# Mutating an antibody Fv against thioredoxin-like protein 4A

The antibody covers a largely helical surface of thioredoxin-like protein 4A from Colletotrichum: a helix near the N-terminus, a second helical stretch, and the adjoining loops and strands. Structures and binding effects alike come from computation, not measurement.

Target sequence: MGSIVIPHLNSGWHVDQAILSEEERLVVIRFGRDADPSCMQQDEVLYRISERVKNFAVIYVCDIDQVPDFNQMYELYDPCTIMFFFRNKHMMVDFGTGNNNKVRRRHNPS

Starting Fv: VH: QVQLVESGGGVVQPGRSLRLSCAASGFKIKKSLIHWVRQAPGKGLEWVALISGLWDRKYYADSVKGRFTISRDNSKNTVYLQVNTLRAEDTALYYCARFIFIKPDTGIPYKFYWGQGTLVTVSS VL: QSVLTQPPSVSAAPGQMVTISCSGSSSNIGNQAFSWYQHLPGTAPKLLIYDNNKRPSGIPDRFSGSKSGTSVTLGITGLQTGDEADYYCGTDGSKDQPYVFGGGTKLTVL

Predicted starting complex, target first:
């Protein structure tokens, strides 16, 4: 449900531009598959909060099969990974709620 | 203020190579998404290549894939297009361009900065 | 490479109006936003219309754009001799071809 309405990043260069486009807001990207039950659960939460946080964050989803560009770099092997970027850099965020909500570590390009 | 200037074109024989340059001024080429677009004589605009801003991911038109290589040198504020194994159909005016998007997910540009082009002529 | 079809040429007298069409398959055109470019030989292309129907600053309102289903249209009213140029539609492409131009339309002002 939420997965259908959240903006989709359909290529590696769209992901690149989404992260680069925000100087003041947090960029949130859910990597996974829309049909995966854990992604569907996370996307519903992301969708419900999206309007409330729009001044502070922008939220996207990205399919790891159609856009495999980041899978090795960010170790996107879990069914659902939520990553946070601020000012073009990956942020480490610990939800502290469970394995399905853990932030994945990445290497920063320079 | 913002400028892109292409150079490195010339007359070459088929099978030879050139390196085209896209020098930026008024902004930093670092983290900029840059396209190359060409126009053959009497033909329309054809997209050729793209280098992405954050990770330098590279994309090529099928017509040039395997023969052309795009790259970036931040210290010279310049993007290059290495054009190898040139064919007669590669004869064109080559532009570099920077697109600025309002919505990165849909790729909706609202500003474009183009150079004036550099001519590549491939002839026997 | 191009999957966007434009008429090769159009013509009209000064003061008249002309439309230029751009069409593709339903899967290519459905939800995409289109731009229009004016190209005078020997100069850089100039953006006339973005996001289907929006004009950048400095573009007079006699240039207009519209989208209906799988087809987009550039309208030019009050034709001037300086409008003689090539006109291209363009749109966001796929991960394998990030941008797509139409074949171009030569406008002659008689």
């Amino acid at each position: 449900m939420g997965s259908i309405v959240i903006p989709h990043l359909n290529s590696g260069w769209h992901v690149d531009q989404a992260i680069l486009s925000e100087e003041e807001r947090l960029v949130v990207i859910r990597f996974g598959r829309d049909a995966d039950p854990s992604c569907m659960q996370q996307d519903e939460v992301l969708y419900r909060i999206s309007e409330r946080v729009k001044n502070f964050a922008v939220i996207y989803v990205c399919d790891i099969d159609q856009v495999p560009d980041f899978n090795q770099m960010y170790e996107l092997y879990d069914p659902c990974t939520i990553m946070f970027f601020f000012r073009n850099k990956h942020m480490m965020v610990d939800f502290g709620t469970g394995n399905n909500n853990k932030v994945r570590r990445r290497h920063n390009p320079s | 203020q913002v400028q892109l200037v292409e150079s490195g074109g010339g007359v070459v024989q088929p099978g030879r190579s050139l390196r085209l340059s896209c020098a930026a001024s008024g902004f930093k080429i670092k983290k900029s998404l840059i396209h190359w677009v060409r126009q053959a004589p009497g033909k329309g605009l054809e997209w050729v290549a793209l280098i992405s801003g954050l990770w330098d991911r590279k994309y090529y038109a099928d017509s040039v894939k395997g023969r052309f290589t795009i790259s970036r040198d931040n210290s010279k504020n310049t993007v290059y297009l290495q054009v190898n194994t040139l064919r007669a159909e590669d004869t064109a005016l080559y532009y570099c361009a920077r697109f600025i998007f309002i919505k990165p997910d849909t790729g909706i540009p609202y500003k474009f900065y183009w150079g004036q082009g550099t001519l590549v002529t491939v002839s026997s | 490479q191009s999957v966007l079809t434009q008429p090769p040429s159009v013509s009209a007298a000064p003061g008249q109006m002309v439309t230029i069409s751009c069409s593709g398959s339903s899967s290519n055109i459905g939800n995409q936003a289109f731009s229009w470019y004016q190209h005078l030989p020997g100069t850089a292309p100039k953006l006339l219309i973005y996001d289907n129907n929006k004009r950048p600053s400095g573009i007079p309102d006699r240039f207009s754009g519209s989208k209906s289903g799988t087809s987009v249209t550039l309208g030019i009213t009050g034709l001037q001799t300086g409008d003689e140029a090539d006109y291209y539609c363009g749109t966001d492409g796929s991960k394998d071809q990030p941008y797509v131009f139409g074949g171009g339309t030569k406008l002659t002002v008689l």

Antibody residues are marked HC (heavy chain) or LC (light chain), and unmarked residues are the target's. Numbering is sequential along each chain. Each step mutates the working design, the best so far, and is compared with it.

## Step 1: HC S52V/G107Y

HC S52, in CDR-H2, packs against target W13 and D16 and hydrogen-bonds to D16, while HC G107 in CDR-H3 only grazes H14. Mutating them to valine and tyrosine is predicted to destabilize the complex.

No reliable pose emerges. Valine cannot form the serine's hydrogen bond and tyrosine adds considerable bulk, so either could be responsible.

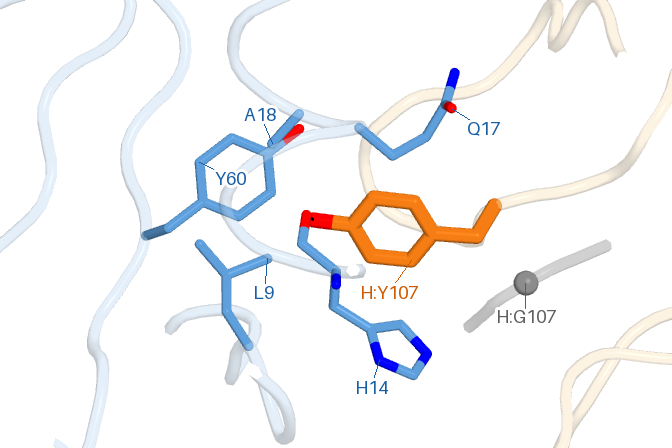
HC G107Y near target H14, Q17 and A18, with the old side chain gray, the new one orange and target residues blue. In every panel, a dashed line is a polar contact in that particular model; the description keeps to bonds found in a majority of the models.

## Step 2: HC Y59E

HC Y59, in CDR-H2, lies against target W13 and hydrogen-bonds to its backbone. With glutamate here, predicted affinity decreases sharply.

The binding mode becomes uncertain. Glutamate offers neither a ring to cover the tryptophan nor a hydroxyl to reach its backbone, which probably explains the loss.

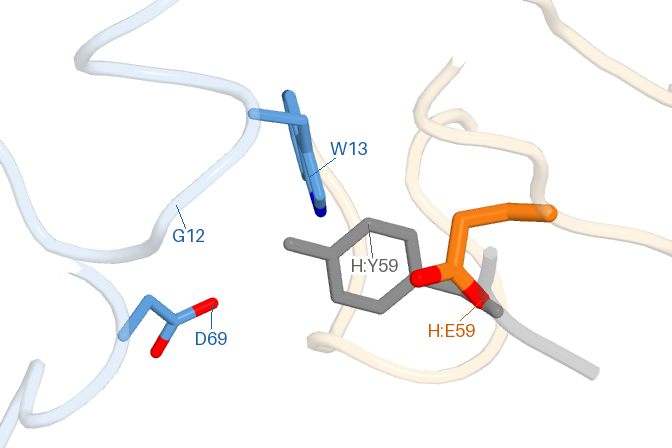
HC Y59E with target G12, W13 and D69.

## Step 3: HC L33F/D105T

HC L33 in CDR-H1 touches target W13 and Q17, and HC D105 in CDR-H3 touches P7 and Y60. The phenylalanine and threonine variant scores below the working design.

HC F33 leaves W13 to pack on D16, Q17 and L20, HC T105 keeps only Y60, and HC S52 stops packing on D16. The cost may lie in this rearrangement or in the lost P7 contact.

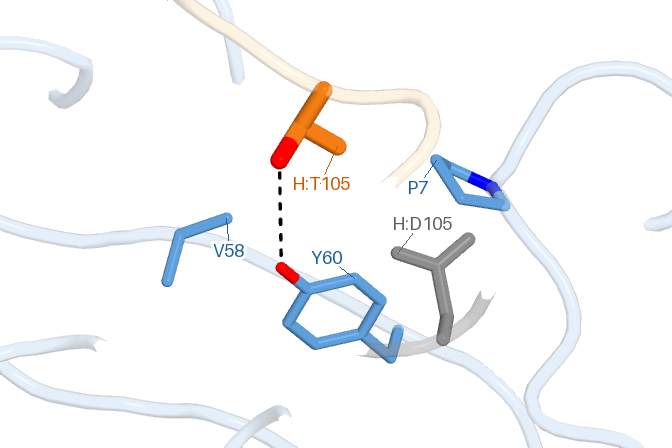
HC D105T with target P7, V58 and Y60, the old binder overlaid on the new pose.

## Step 4: HC L54N/Y59L

The side chain of HC L54, in CDR-H2, rests on target I19 and L20, and its backbone hydrogen-bonds to D16. HC Y59 holds W13. Changing them to asparagine and leucine is predicted to be strongly deleterious.

The model cannot place the antibody with confidence. A polar amide is a poor partner for aliphatic side chains, and leucine lacks the tyrosine's ring and hydroxyl, so both changes may contribute.

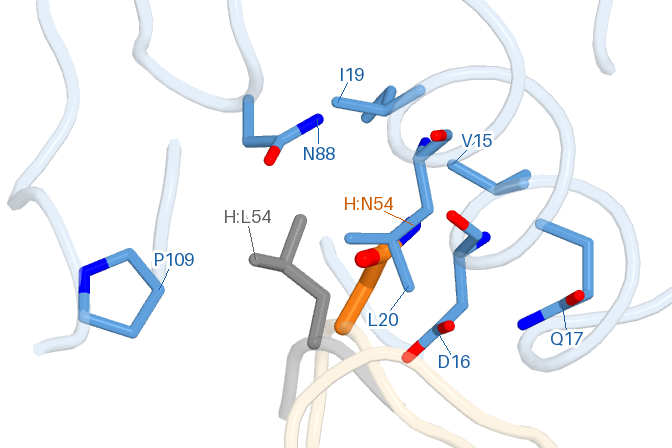
HC L54N near target D16, I19 and L20, the variant overlaid on the earlier pose.

## Step 5: HC S52A/LC P98H

Alanine replaces HC S52, which hydrogen-bonds to target D16, and histidine replaces LC P98, a CDR-L3 residue packed against W13. The result scores far below the working design.

There is no trustworthy pose to inspect. Losing the hydroxyl could matter, as could exchanging a compact, rigid proline for a larger polar ring beside W13.

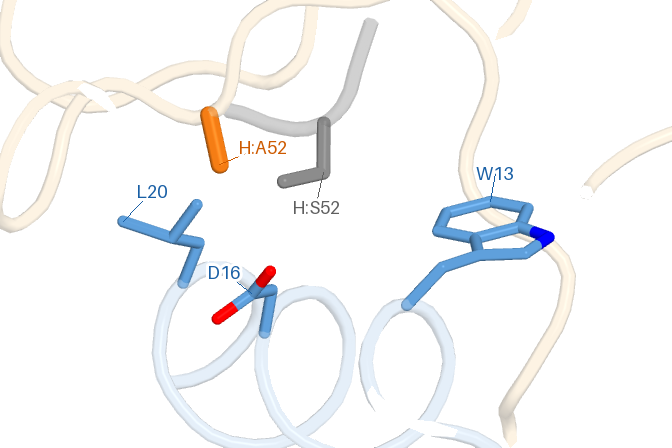
HC S52A with target W13, D16 and L20.

## Step 6: HC L54Y

This mutation changes only HC L54, putting an aromatic ring where leucine meets target I19 and L20. It is predicted to destabilize the complex severely.

The pose is again unresolved. Tyrosine is longer and flatter than leucine, so the site may need a particular shape that extra bulk cannot supply.

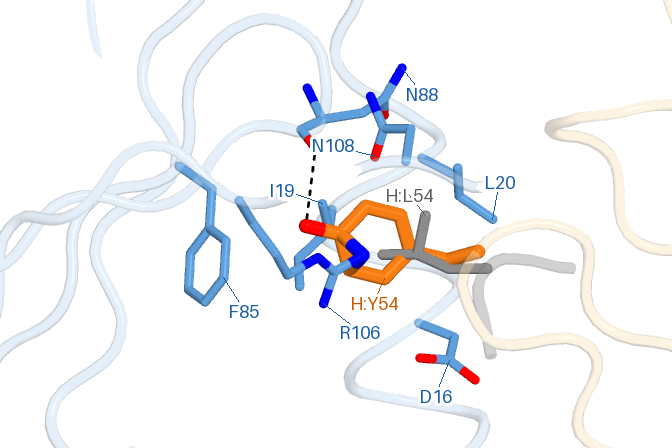
HC L54Y near target I19, L20, F85 and N88.

## Step 7: HC L54V

Valine keeps HC position 54 aliphatic but shortens the side chain facing target I19 and L20. Predicted affinity falls steeply.

No dependable structure results. Valine may not reach far enough, or its β-branch may disturb the backbone that bonds to D16. Together with the tyrosine variant, it suggests a close fit to leucine.

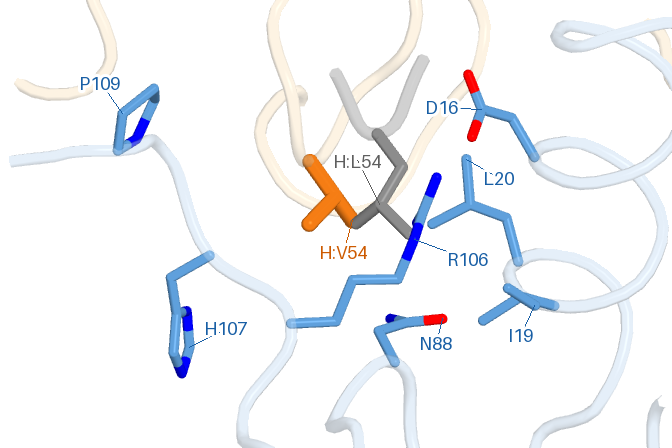
HC L54V near target D16, I19 and L20.

## Step 8: HC S52F/P104V

HC S52, beside target W13 and D16, becomes phenylalanine. HC P104, which packs on Q17, A18 and S21 from CDR-H3, becomes valine. The pair is predicted to be deleterious.

The antibody shifts. HC F52 spreads over W13, D16, Q17 and L20 without the hydrogen bond, and HC V104 merely brushes Y60. Contacts form elsewhere, including HC I100 with S21, but HC L54 loses I19, HC W55 loses F70 and HC D105 loses P7. The large ring may pry CDR-H2 away, though removing the proline could also change the pose.

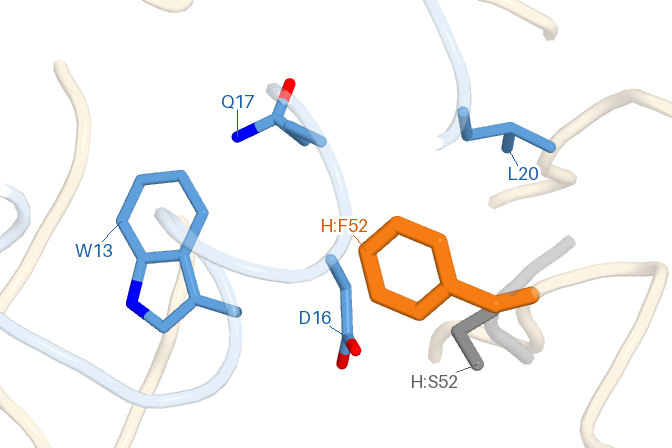
HC S52F with target W13, D16, Q17 and L20, the old binder overlaid on the new pose.

## Step 9: HC L33F/S52T

Phenylalanine replaces HC L33, which touches target W13 and Q17, and threonine replaces HC S52, which touches W13 and D16. This combination is predicted to stabilize the complex and becomes the working design.

HC F33 covers D16, Q17 and L20, as in step 3, but now HC T52 keeps the packing on W13 and D16 along with the D16 hydrogen bond. Threonine retains the hydroxyl and adds a methyl group, which may fit well beside the new ring. Neither mutation is tested alone, so the credit belongs to the pair.

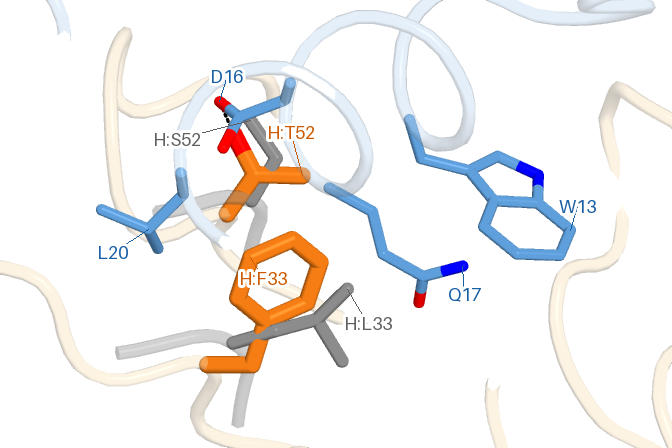
HC L33F/S52T with target W13, D16, Q17 and L20.

## Step 10: HC Y59V

A small aliphatic residue takes the place of HC Y59, which still packs on target W13 and bonds to its backbone. The complex is predicted to be much less stable.

HC V59 hardly reaches W13. HC L54 and HC W55 lose their backbone hydrogen bonds to D16, which instead forms a salt bridge with HC R57, and HC W55 loses a contact with V15. The tyrosine thus appears to help position the whole loop, consistent with the glutamate and leucine variants.

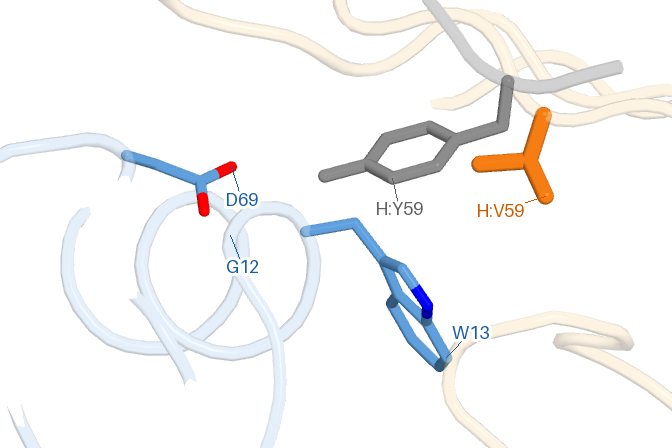
HC Y59V with target G12, W13 and D69.

## Step 11: LC D92E

In the working design, LC D92 of CDR-L3 packs on target W13 but lacks the hydrogen bond to H14 that it has in the starting complex. With glutamate, predicted affinity increases, and the mutation is carried forward.

LC E92 keeps W13 and hydrogen-bonds to H14. The charge is unchanged, so the extra methylene probably helps by bringing the carboxylate within easier reach of the histidine.

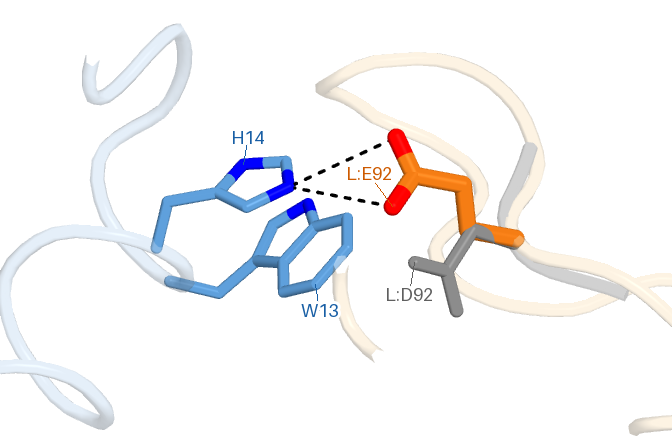
LC D92E with target W13 and H14.

## Step 12: HC G53H/LC K95Y

HC G53 bonds to target D16 through its backbone. LC K95, in CDR-L3, packs on S11 and forms hydrogen bonds with W13 and the backbone of Q66. Substituting histidine and tyrosine is predicted to be highly deleterious.

The model finds no convincing pose. A side chain at the glycine may crowd the loop around D16, and tyrosine cannot reproduce the lysine's flexible reach. The two effects cannot be separated.

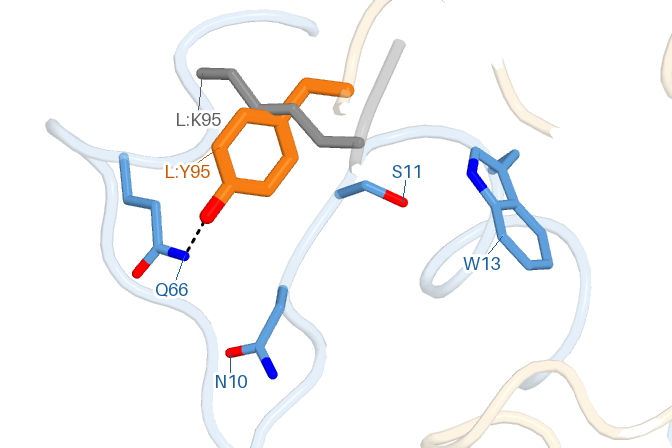
LC K95Y near target S11, W13 and Q66.

## Step 13: HC R57L/P109L

HC R57 in CDR-H2 packs on target D69 and forms a salt bridge with it, whereas HC P109 in CDR-H3 has no lasting target contact. With leucine at both positions, the variant scores above the working design and replaces it.

HC L57 packs on G12, HC L109 stays clear of the target, and HC W55 gains a hydrogen bond to Y74. The salt bridge appears dispensable, perhaps because its benefit is offset by the cost of desolvating the charges. CDR-H2 may settle better without arginine, but an indirect effect through CDR-H3 is also possible.

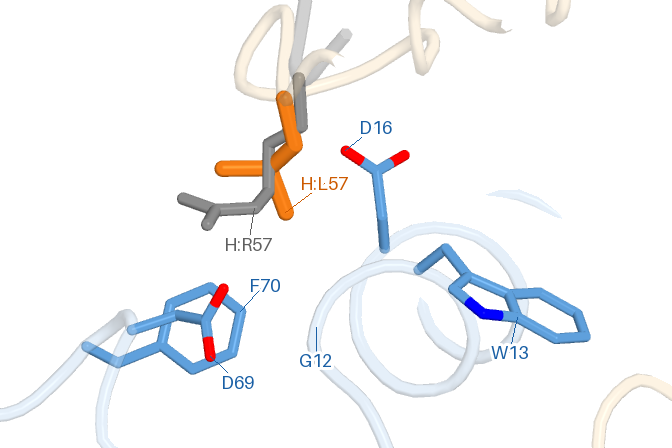
HC R57L near target G12, D16 and D69.

## Step 14: HC W55G/LC K95S

HC W55 fills a largely hydrophobic site formed by target V15, I19, F70, M73, Y74 and F85. It also hydrogen-bonds to Y74 and, through its backbone, to D16. LC K95 reaches S11 and the Q66 backbone. Trimming them to glycine and serine causes a large decrease in predicted affinity.

The pose moves, leaving HC G55 only grazing D16 and LC S95 only grazing W13. HC Y59 trades its hydrogen bond with W13 for one with D69, LC E92 leaves W13, and HC K31 loses its bond to N88. Emptying the hydrophobic site is a likely cause, although the lysine is lost too.

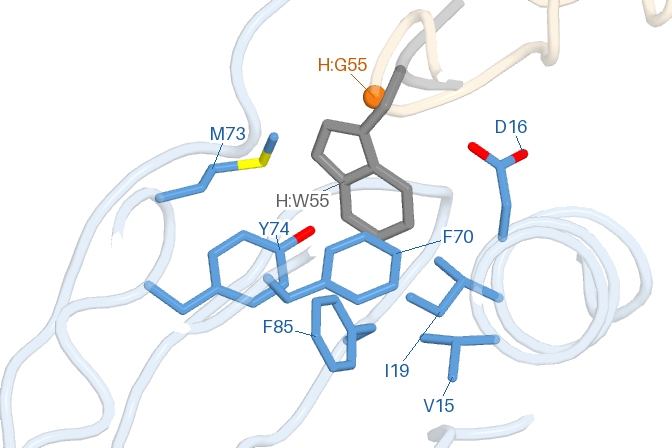
HC W55G with target V15, I19, F70, M73, Y74 and F85.

## Step 15: HC L54P/LC E92Y

Proline replaces HC L54, which contacts target D16, I19 and L20, and tyrosine replaces LC E92, which contacts W13 and H14. The mutations are predicted to destabilize the complex greatly.

HC P54 touches L20, N88 and N108 but loses I19 and, having no backbone NH, the bond to D16. The HC G53 bond to D16, the HC K31 bond to N88 and the HC W55 contact with V15 also disappear. LC Y92 keeps W13 without bonding to H14. Both chains lose polar interactions, so both mutations probably contribute.

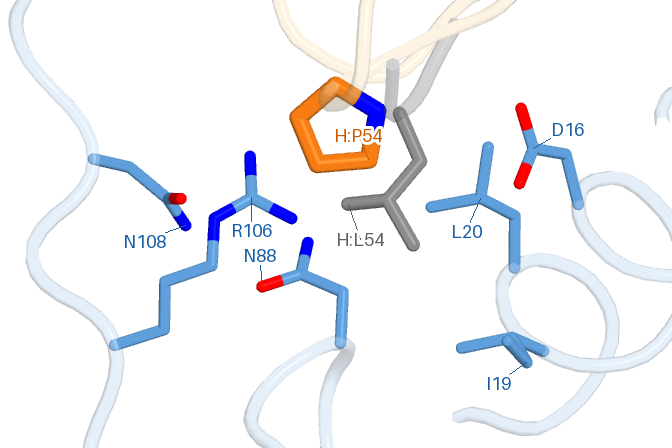
HC L54P near target D16, I19, L20 and N88.

## Step 16: HC T106I/LC S94N

HC T106 has no persistent target contact, and LC S94 only skims target W13. Changing them to isoleucine and asparagine is predicted to be neutral, and the working design stays as it is.

Neither new residue engages the target further. HC F101 gains packing on L20 and S21, and HC D105 gains a salt bridge to R25, but these contacts do not explain the unchanged outcome.

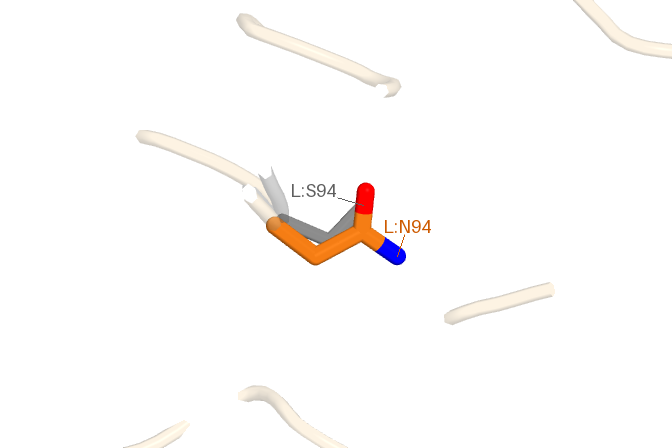
LC S94N, with no target residue close enough to be drawn.

## Step 17: HC T52K/P104M

HC T52 packs on target W13 and hydrogen-bonds to D16, and HC P104 rests on Q17 and A18. The lysine and methionine variant scores far below the working design.

Its pose cannot be assigned reliably. Lysine complements the charge of D16 but may be too long for a site that suits serine and threonine. Methionine may also loosen CDR-H3.

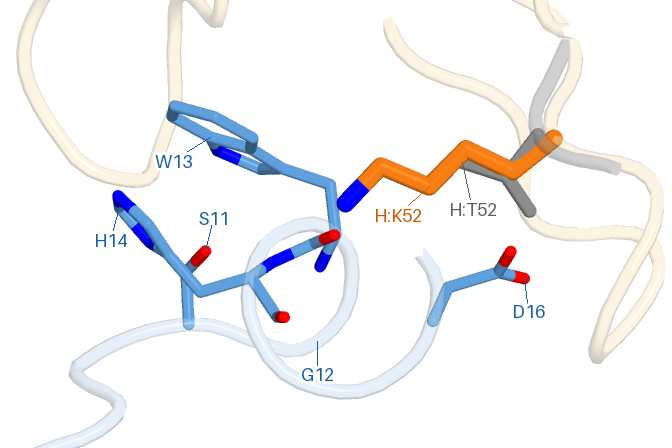
HC T52K near target W13, H14 and D16, the variant overlaid on the earlier pose.

## The final design

The best design is that of step 13, carrying HC L33F/S52T/R57L/P109L and LC D92E. It scores far above the starting Fv, and its predicted interface is confident.

Final Fv: VH: QVQLVESGGGVVQPGRSLRLSCAASGFKIKKSFIHWVRQAPGKGLEWVALITGLWDLKYYADSVKGRFTISRDNSKNTVYLQVNTLRAEDTALYYCARFIFIKPDTGILYKFYWGQGTLVTVSS VL: QSVLTQPPSVSAAPGQMVTISCSGSSSNIGNQAFSWYQHLPGTAPKLLIYDNNKRPSGIPDRFSGSKSGTSVTLGITGLQTGDEADYYCGTEGSKDQPYVFGGGTKLTVL

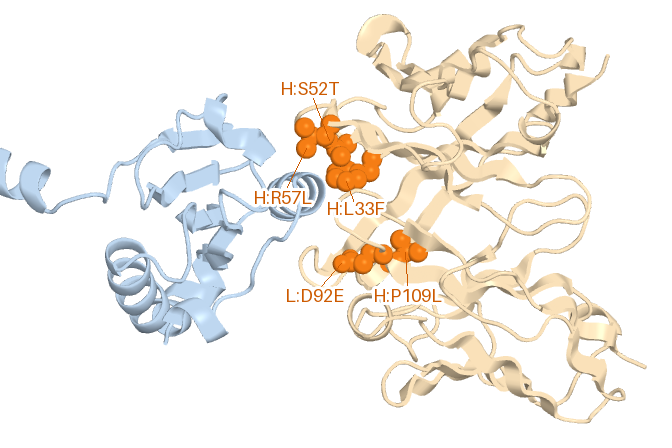
The whole final complex, with the target pale blue, the binder pale orange and side chains that differ from the start as orange spheres.

## What this target wants from a binder

The predictions favor a CDR-H2 fitted closely around target W13 and D16. D16 takes hydrogen bonds from a small hydroxyl side chain at HC 52 and from the backbone of HC G53, HC L54 and HC W55. W13 is best served by tyrosine at HC 59, with LC E92 and LC P98 alongside. Single mutations give the clearest support for that tyrosine, for leucine at HC 54 against I19 and L20, and for glutamate over aspartate at LC 92 to reach H14.

Paired mutations point, less firmly, to keeping HC W55 in the hydrophobic site around F70, M73 and Y74, HC P104 on Q17 and A18, and LC K95 by S11 and Q66. Phenylalanine at HC 33 is favored when paired with HC T52. Leucine at HC 57, paired with HC L109, is preferred to the arginine that bridges to D69.

The predictions argue against bulky or hydroxyl-free residues at HC 52, changes of size or shape at HC 54, loss of the tyrosine at HC 59, and anything that disrupts the loop's backbone bonds to D16.